Editing an antibody Fv against a Rheinheimera toxin

The target, a Rheinheimera toxin or possibly one domain of it: MLTLQLSEQSKEDLTVIADFTLAEFGEYQAYIYYQQLLKMFDLLCTQPLLGKDCSDIRTGVRRIVHRSHCIYYRVKGDTLLILRILSRWQDPLAKLR

The starting heavy and light variable domains: VH: EVQLQESGPSLVKPSQTLSLTCSVTGDSVSNDDWSWIRKFPGNKLEYMGYIDDDGDTYYHPSLKSRISITRDTSKNQYYLQLNSVTTEDTATYYCASSGLDVWGAGTTVTVSS VL: DIVLTQSPATLSVTPGDSVSLSCRASQSVIFVLHWYQQKSHESPRLLIKYAKFRESGIPSRFSGSGSGTDFTLSINSVETEDFGMYFCQQAFRSPYTFGGGTKLEIK

The two are predicted to dock like this:
């Protein structure tokens, strides 16, 4: 069982998502989205291979779709590291380098 | 096992520059985000800023005009520089890893004439 | 800046008591809220991250709950080694901020 960690960049991604979700859908739907996101993170901590392999972007990176976003993550030792949470329309190469 | 250790002067005069070093062992300084935090007398904690794995920095807005966080990957160290200090900068300074799960032991810096 | 208000400021208990420490944020931090313990002359120790995820090596008597603006650290059956300062911290919006702390002391 892996320990959850969000990178500084993924936390900034989360602020953008939070502002958008609150503005477009209101507090209740934003709360539901965050609870679902936490459940996805918990699932990835127990089953880190669920996401698709994206080693073409960066070695060890995996991707899983959650609603309108893609969660990019990797395993680092005993840590599940969330690298980015990007809109499905964003270019991951420009954001992950 | 990641370990962090602060080093630097324990006494700095007002208007001078405070310079601290954090030595990192057990991981490369280029593999994580690294933070500086300080604790004032009276148990108030302040997050000062970080340097990320790309070398980009973030600084607390109240410090932005006088703070600098840098790193040296060849020495596996990162640094805090705080210019124009006053007695209000007297604190215990900590370096810490990403997510603040590993902390140094802390170094107390007194700013006094 | 997001202000974190911790209550009570001091909590006096007997070992074996169960306690709850409150942290309230001036605006939503969704779930990006962490809890630290600091004993005299020691560096802070991360207990709980992201509201509810216990850090490795932290006893199961510690648990975290809450979301948005209202968060709780619970300690079931306080042990003598648990006395000290407890701080919450948000890392959702810059500048990241800490609460003023709750002192857990022996009655």
């Amino acid at each position: 069982m892996l320990t959850l960690q969000l990178s500084e960049q993924s936390k900034e991604d989360l602020t953008v998502i939070a502002d958008f979700t609150l503005a477009e859908f209101g507090e209740y739907q934003a709360y539901i989205y965050y609870q679902q996101l936490l459940k996805m993170f918990d699932l990835l901590c127990t089953q880190p291979l669920l996401g698709k392999d994206c080693s073409d972007i960066r070695t060890g990176v995996r991707r899983i779709v959650h609603r309108s976003h893609c969660i990019y993550y990797r395993v680092k030792g005993d840590t599940l590291l969330i690298l980015r949470i990007l809109s499905r329309w964003q270019d991951p190469l420009a954001k992950l380098r | 096992e990641v370990q962090l250790q602060e080093s630097g002067p324990s006494l700095v005069k007002p208007s001078q520059t405070l310079s601290l070093t954090c030595s990192v062992t057990g991981d490369s300084v280029s593999n994580d985000d690294w933070s500086w935090i300080r604790k004032f007398p009276g148990n108030k904690l302040e997050y000062m800023g970080y340097i990320d794995d790309d070398g980009d920095t973030y600084y607390h807005p109240s410090l932005k005009s006088r703070i600098s966080i840098t790193r040296d990957t060849s020495k596996n160290q990162y640094y805090l520089q705080l210019n124009s200090v006053t007695t209000e900068d007297t604190a215990t300074y900590y370096c810490a890893s990403s997510g603040l799960d590993v902390w140094g032991a802390g170094t107390t810096v007194t700013v006094s004439s | 800046d997001i202000v974190l208000t911790q209550s009570p400021a001091t909590l006096s208990v007997t070992p074996g008591d169960s306690v709850s420490l409150s942290c309230r944020a001036s605006q939503s931090v969704i779930f990006v809220l962490h809890w630290y313990q600091q004993k005299s002359h020691e560096s802070p120790r991360l207990l709980i991250k992201y509201a509810k995820f216990r850090e490795s090596g932290i006893p199961s008597r510690f648990s975290g709950s809450g979301s948005g603006t209202d968060f709780t650290l619970s300690i079931n059956s306080v042990e003598t080694e648990d006395f000290g300062m407890y701080f919450c911290q948000q890392a959702f919006r810059s500048p990241y901020t800490f609460g003023g702390g709750t002192k857990l002391e022996i009655k």

Numbering runs sequentially along each chain. Antibody residues are marked heavy or light, and unmarked residues belong to the toxin. Every structure and binding outcome here was predicted by computer, and nothing was measured.

The site combined strand residues, including T3 through L6 and K76, with a helical surface bearing polar E8 and K11 and hydrophobic L14, A18, Y34, L38 and F41. At the start, light I30, light F31 and light F92 lay against the helices, while light Y50 lined the strand from L4 to L6. Light Y96 and heavy D33 hydrogen-bonded to E8, and heavy D27 formed a salt bridge with K76.

1. Heavy S98Y/light V32D underperformed the start by a wide margin in silico. The serine in heavy CDR3 had only grazed Q5, and the valine in light CDR1 had brushed K11 and L14. The variant added bulk at one spot and charge at the other, but it had no reliable pose to show what went amiss.

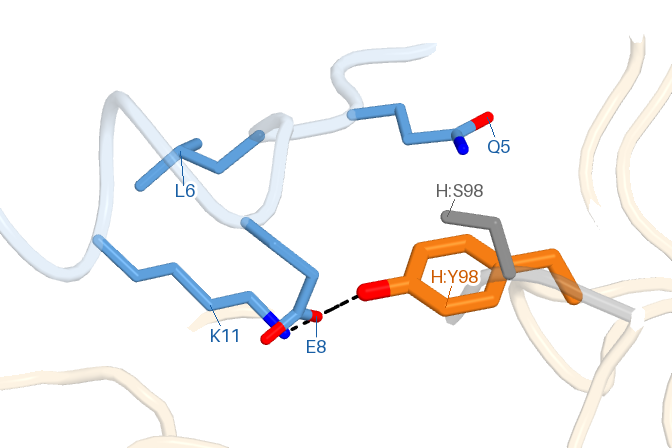
Heavy S98Y near Q5, L6, E8 and K11, with the old side chain gray, the new one orange and toxin residues blue. In every panel, a dashed line is a polar contact in that particular model; the text goes by what most predictions agree on, which may be fewer bonds.

2. Heavy S98V/light F92K was expected to reduce affinity sharply. The phenylalanine in light CDR3 had covered L14, T15 and A18, whereas lysine rested only on T15, and heavy V98 hardly reached E8. Heavy CDR1 also lost its bonds to K76 and the E8 backbone. A positive charge may have suited this partly hydrophobic patch poorly, though the edits were not separated.

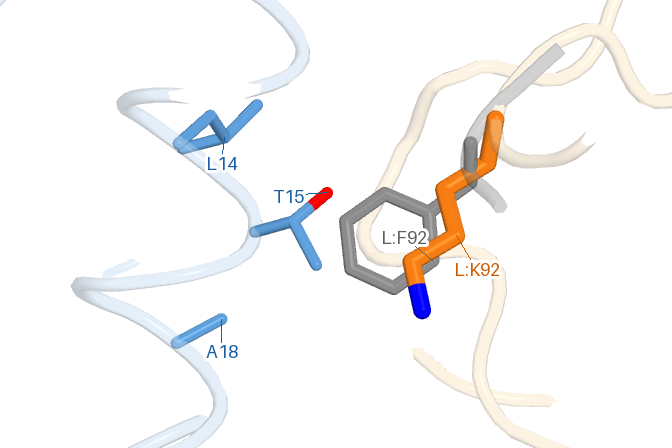
Light F92K beside L14, T15 and A18.

3. Light I30Y/Y96W fell far below the start in silico. Light I30 had nestled against L14 and Y34, and light Y96 had offered its hydroxyl to E8. Both replacements were larger, and tryptophan lacks that hydroxyl, so crowding or a lost bond was plausible. No dependable pose emerged to confirm either.

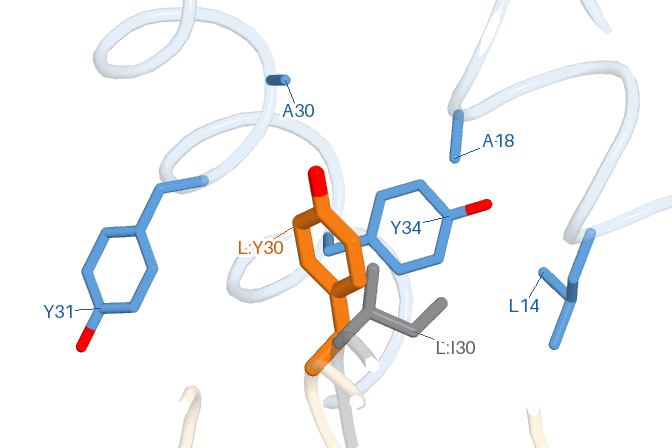
Light I30Y with L14, A18, Y31 and Y34.

4. With heavy D33T/D54S/S98L and light A91G, predicted affinity dropped steeply. Heavy D33 had bonded to the E8 backbone, despite sitting near that residue's like charge, while the other edited residues had been marginal contacts. The complex could not be modelled with confidence, leaving the cause open.

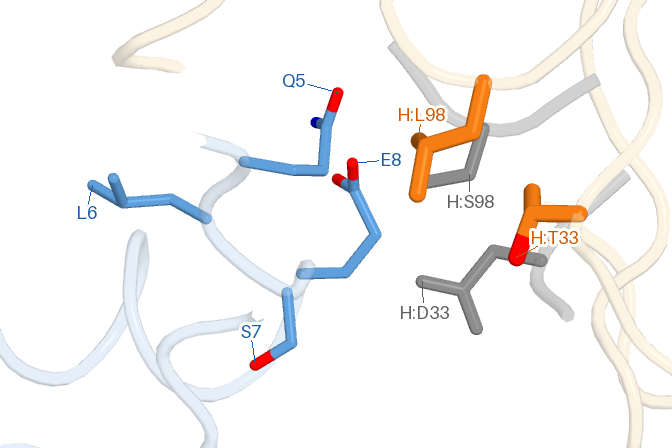
Heavy S98L and heavy D33T near Q5, L6, S7 and E8.

5. Heavy S98Y/light F92L outperformed the start in silico and became the best design so far. The tyrosine reached where serine could not, lying against Q5 and hydrogen-bonding to E8 and K11. Light L92 made much less contact than phenylalanine had, but light I30 gained A18 and the light A91 backbone bonded to K11. The heavy D27 salt bridge disappeared, as did both the backbone bond and the charge conflict between heavy D33 and E8. Evidently heavy S98Y, also present in variant 1, could work in different company.

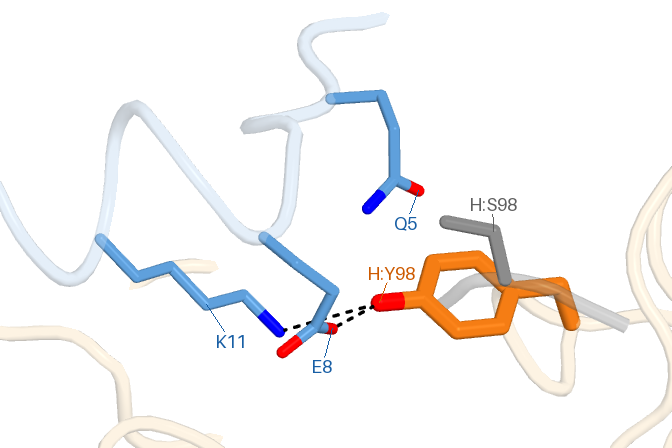
Heavy S98Y with Q5, E8 and K11.

6. Light A51T/E55M was expected to enhance affinity further, and both CDR2 edits were carried forward. Methionine settled against T3, which glutamate had only skimmed, perhaps because a flexible, uncharged side chain fits better by the threonine's methyl group. Light position 51 made no lasting contact before or after. Elsewhere, heavy D53 gained a salt bridge to K76 and heavy Y98 let go of K11.

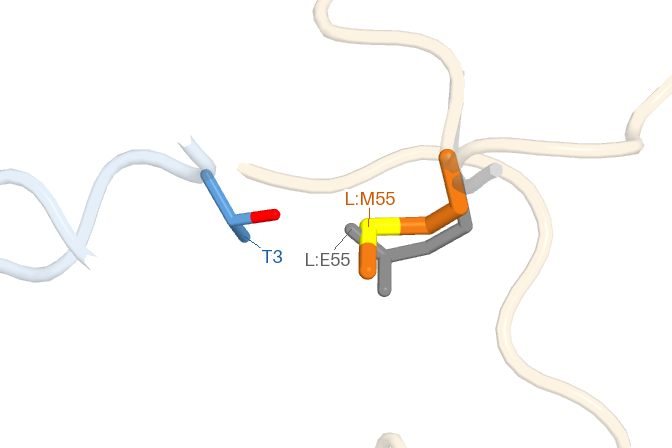
Light E55M next to T3.

7. Light I30N/Y50N badly underperformed the best design so far in silico. Light I30 had rested on L14, A18 and Y34, while light Y50 had lain along L4, Q5 and L6, hydrogen-bonding to Q5 and the L6 backbone. Small, polar asparagines probably could not replace that packing, although there was no trustworthy pose to inspect.

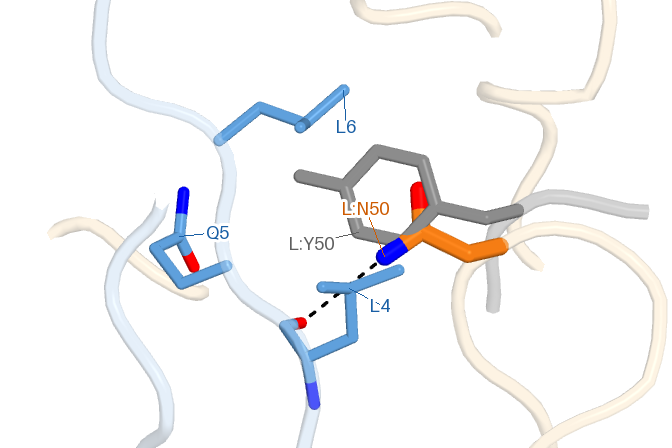
Light Y50N alongside L4, Q5 and L6.

8. Light V32D/K52T/F53L/S94L raised predicted affinity and became the best design so far. Light L53 kept L4, L38 and D42 but gave up F41, and light T52 drew back from L38. Light D32 and light L94 only brushed K11 and E8, respectively. These contacts hardly explained the gain, which may have come from a new salt bridge between heavy D32 and K76 or from heavy Y98 settling against E8. Both edits of variant 1 now sat in an improved design, a reminder of how much context matters.

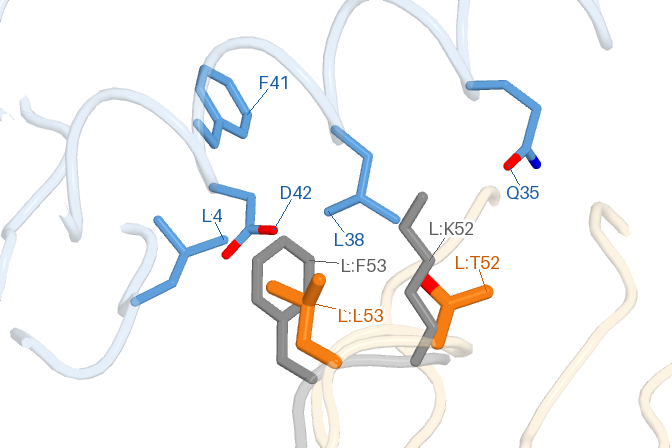
Light F53L and light K52T near L4, Q35, L38, F41 and D42.

9. Heavy Y98N/light F31L underperformed in silico. Light F31 had spanned L14, Y34, L37, L38 and F41. In a shifted pose, leucine kept Y34 and L38 but otherwise turned to Y31 and Q35. Heavy N98 bonded to Q5, L6 and K11, yet light I30 lost L14, and light K49 and light Y50 lost their bonds to Q5. The new polar contacts apparently did not make up for a less well filled hydrophobic patch.

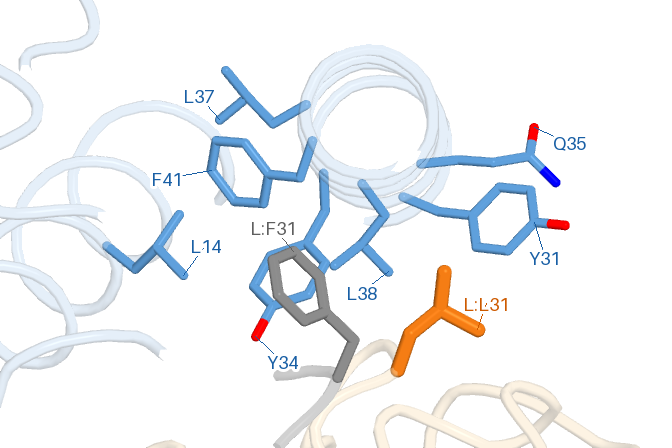
Light F31L among L14, Y31, Y34, Q35, L37, L38 and F41.

10. For light R93P/Y96S, the expected reduction in affinity was large. Light Y96 had been hydrogen-bonding to E8 and K11, a reach that serine's hydroxyl would struggle to match. Light R93 had only grazed T15, but proline could have distorted CDR3. Without a credible pose, both explanations remained guesses.

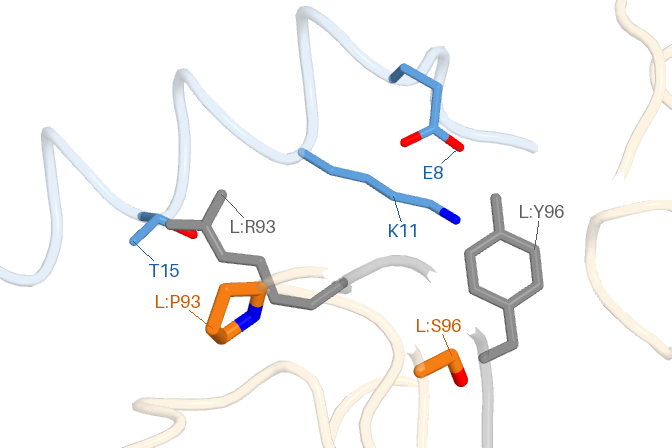
Light Y96S and light R93P with E8, K11 and T15.

11. Heavy D32N with light I30Y/Y50H/R93N trailed far behind the best design so far in silico. The edits removed a charge paired with K76, enlarged a residue set against the helices, shortened the ring lining the strand and replaced an arginine at the rim. No reliable pose was found. Light I30Y had now appeared twice in heavy losses, though never alone.

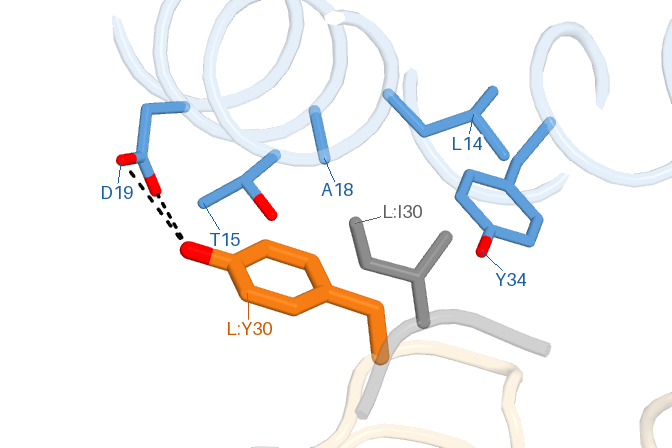
Light I30Y near L14, T15, A18, D19 and Y34.

12. Heavy N31V/light Y50F was expected to reduce affinity. Heavy V31 kept the bond to K76, which used its backbone. Light F50 still lay along L4, Q5 and L6, but could not hydrogen-bond to Q5 or the L6 backbone. That made the missing hydroxyl the likelier cause.

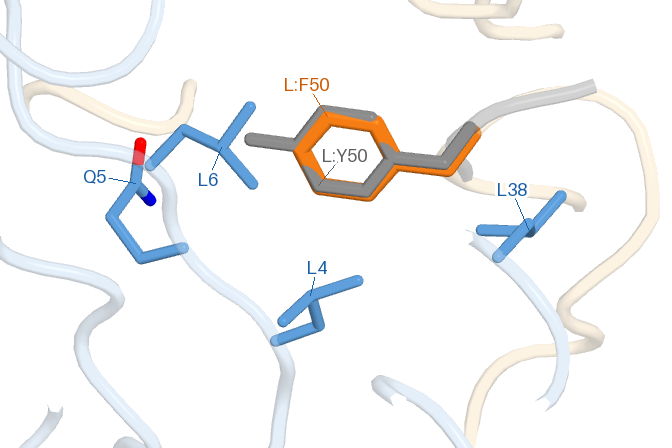
Light Y50F with L4, Q5, L6 and L38.

13. Heavy Y98L/light R93K left predicted affinity about the same, and was not kept. Leucine gave up the tyrosine's packing on Q5 and E8 and its bond to E8, while lysine lost the arginine's faint touch on T15. In this background, heavy Y98 seemed less important than its contacts suggested.

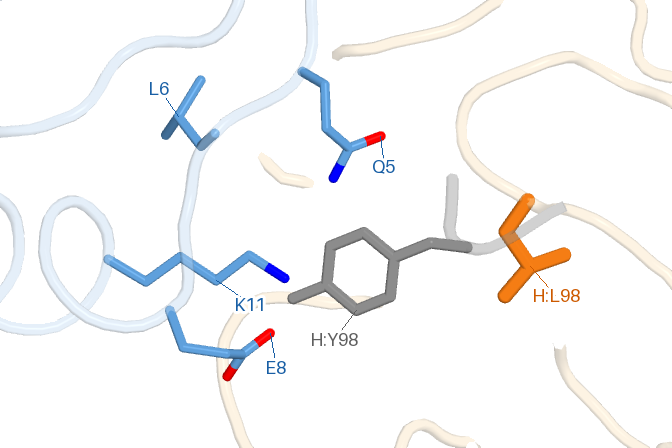
Heavy Y98L near Q5, L6, E8 and K11.

14. Heavy Y98E/light R93K likewise ran level in silico with the best design so far, which stayed in place. Glutamate rested on Q5 and formed a salt bridge with K76, while heavy N31 lost its bond to that lysine, so the changes may have cancelled. Light K93 stayed at the fringe by T15.

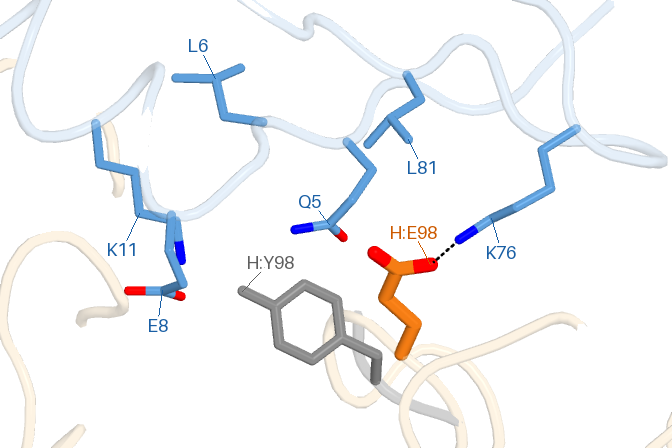
Heavy Y98E with Q5, E8, K11 and K76.

15. Light Y50F/L92M underperformed in silico. Methionine extended the leucine's contact with K11 to L14 and T15. Phenylalanine again kept its packing but lost the hydrogen bonds to the strand, while light K49 released Q5 and light M55 left T3. A second loss with a different partner edit strengthened the case for the light Y50 hydroxyl.

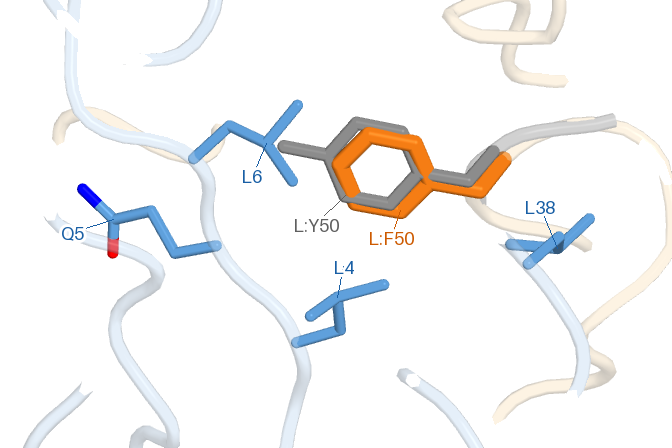
Light Y50F beside L4, Q5, L6 and L38.

16. Heavy D101Y/light L94I cut expected affinity severely. The tyrosine in heavy CDR3 packed against T3, which aspartate had scarcely reached, and light I94 remained a glancing contact with E8. However, heavy N31 and heavy D32 both lost K76, and heavy Y98 stopped packing on E8. New bonds from heavy D33 to K76 and light R93 to T15 did not appear to compensate. The bulky ring may have unsettled the heavy chain's fit.

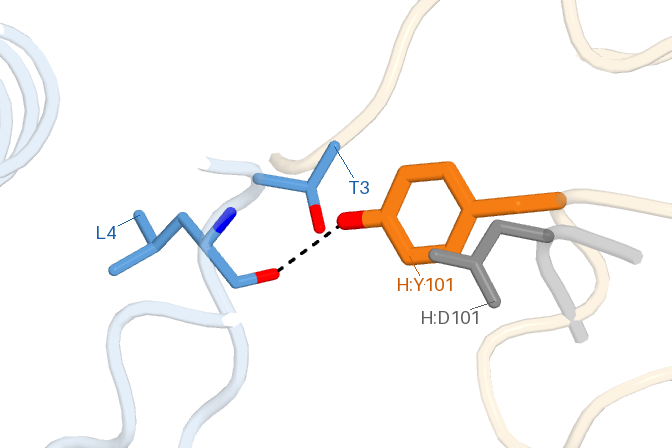
Heavy D101Y next to T3 and L4.

17. Heavy D32Y/light D32W underperformed greatly in silico. Heavy D32 had supplied a salt bridge to K76, and light D32 had sat just within reach of K11. Large aromatics removed the negative charge near each lysine and may have crowded the interface, but no convincing pose was available to check.

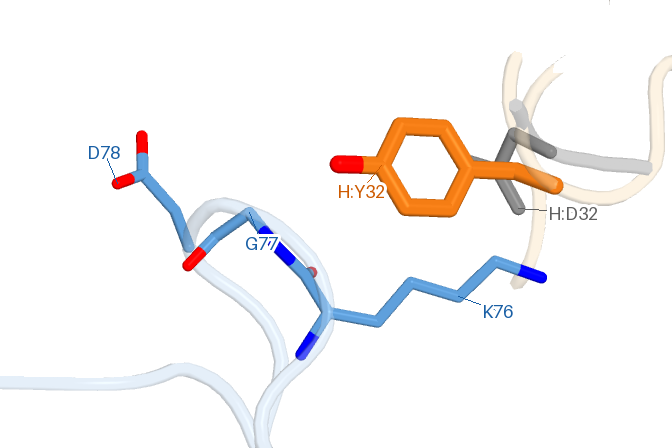
Heavy D32Y near K76, G77 and D78, with the variant laid onto the earlier design's pose.

The best design overall was variant 8, carrying heavy S98Y and light V32D/A51T/K52T/F53L/E55M/F92L/S94L. It far outperformed the start in silico, and its interface was predicted with confidence.

Its sequences: VH: EVQLQESGPSLVKPSQTLSLTCSVTGDSVSNDDWSWIRKFPGNKLEYMGYIDDDGDTYYHPSLKSRISITRDTSKNQYYLQLNSVTTEDTATYYCASYGLDVWGAGTTVTVSS VL: DIVLTQSPATLSVTPGDSVSLSCRASQSVIFDLHWYQQKSHESPRLLIKYTTLRMSGIPSRFSGSGSGTDFTLSINSVETEDFGMYFCQQALRLPYTFGGGTKLEIK

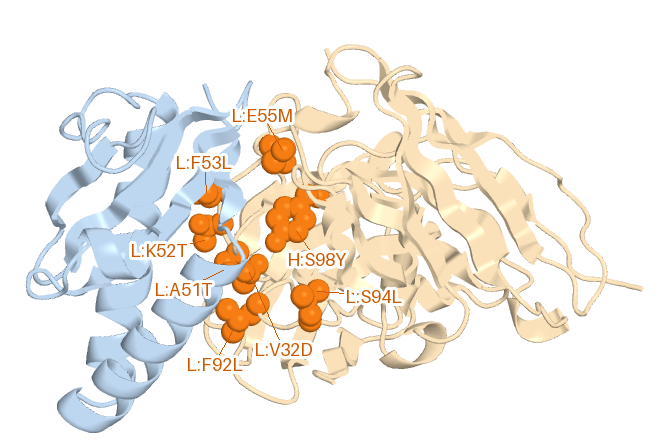
The final complex, with the toxin pale blue, the antibody pale orange and side chains that differ from the start as orange spheres.

The predictions favor a binder that covers the toxin's hydrophobic helical face and hydrogen-bonds to its first strand. On the helices, that means an aliphatic light I30 against L14, A18 and Y34, and an aromatic light F31 reaching L37, L38 and F41. Along the strand, the best-supported preference is tyrosine at light 50, with its ring for packing and its hydroxyl for Q5 and the L6 backbone. Light K49 adds polar bonds there, and nonpolar light L53 and light M55 cover L4 and T3.

The charged residues appear to want polar partners: light Y96 for E8 and K11, and heavy-chain aspartates, here at 32 and 53, for K76. Heavy 98 looks more forgiving, accepting leucine or glutamate alongside light R93K.

The predictions argue against removing the light Y50 hydroxyl, shrinking light F31, replacing light I30 or light Y96, putting lysine at light 92, or adding large rings at heavy 101 or position 32 of either chain. Each of those edits came with others, so they are cautions rather than isolated effects.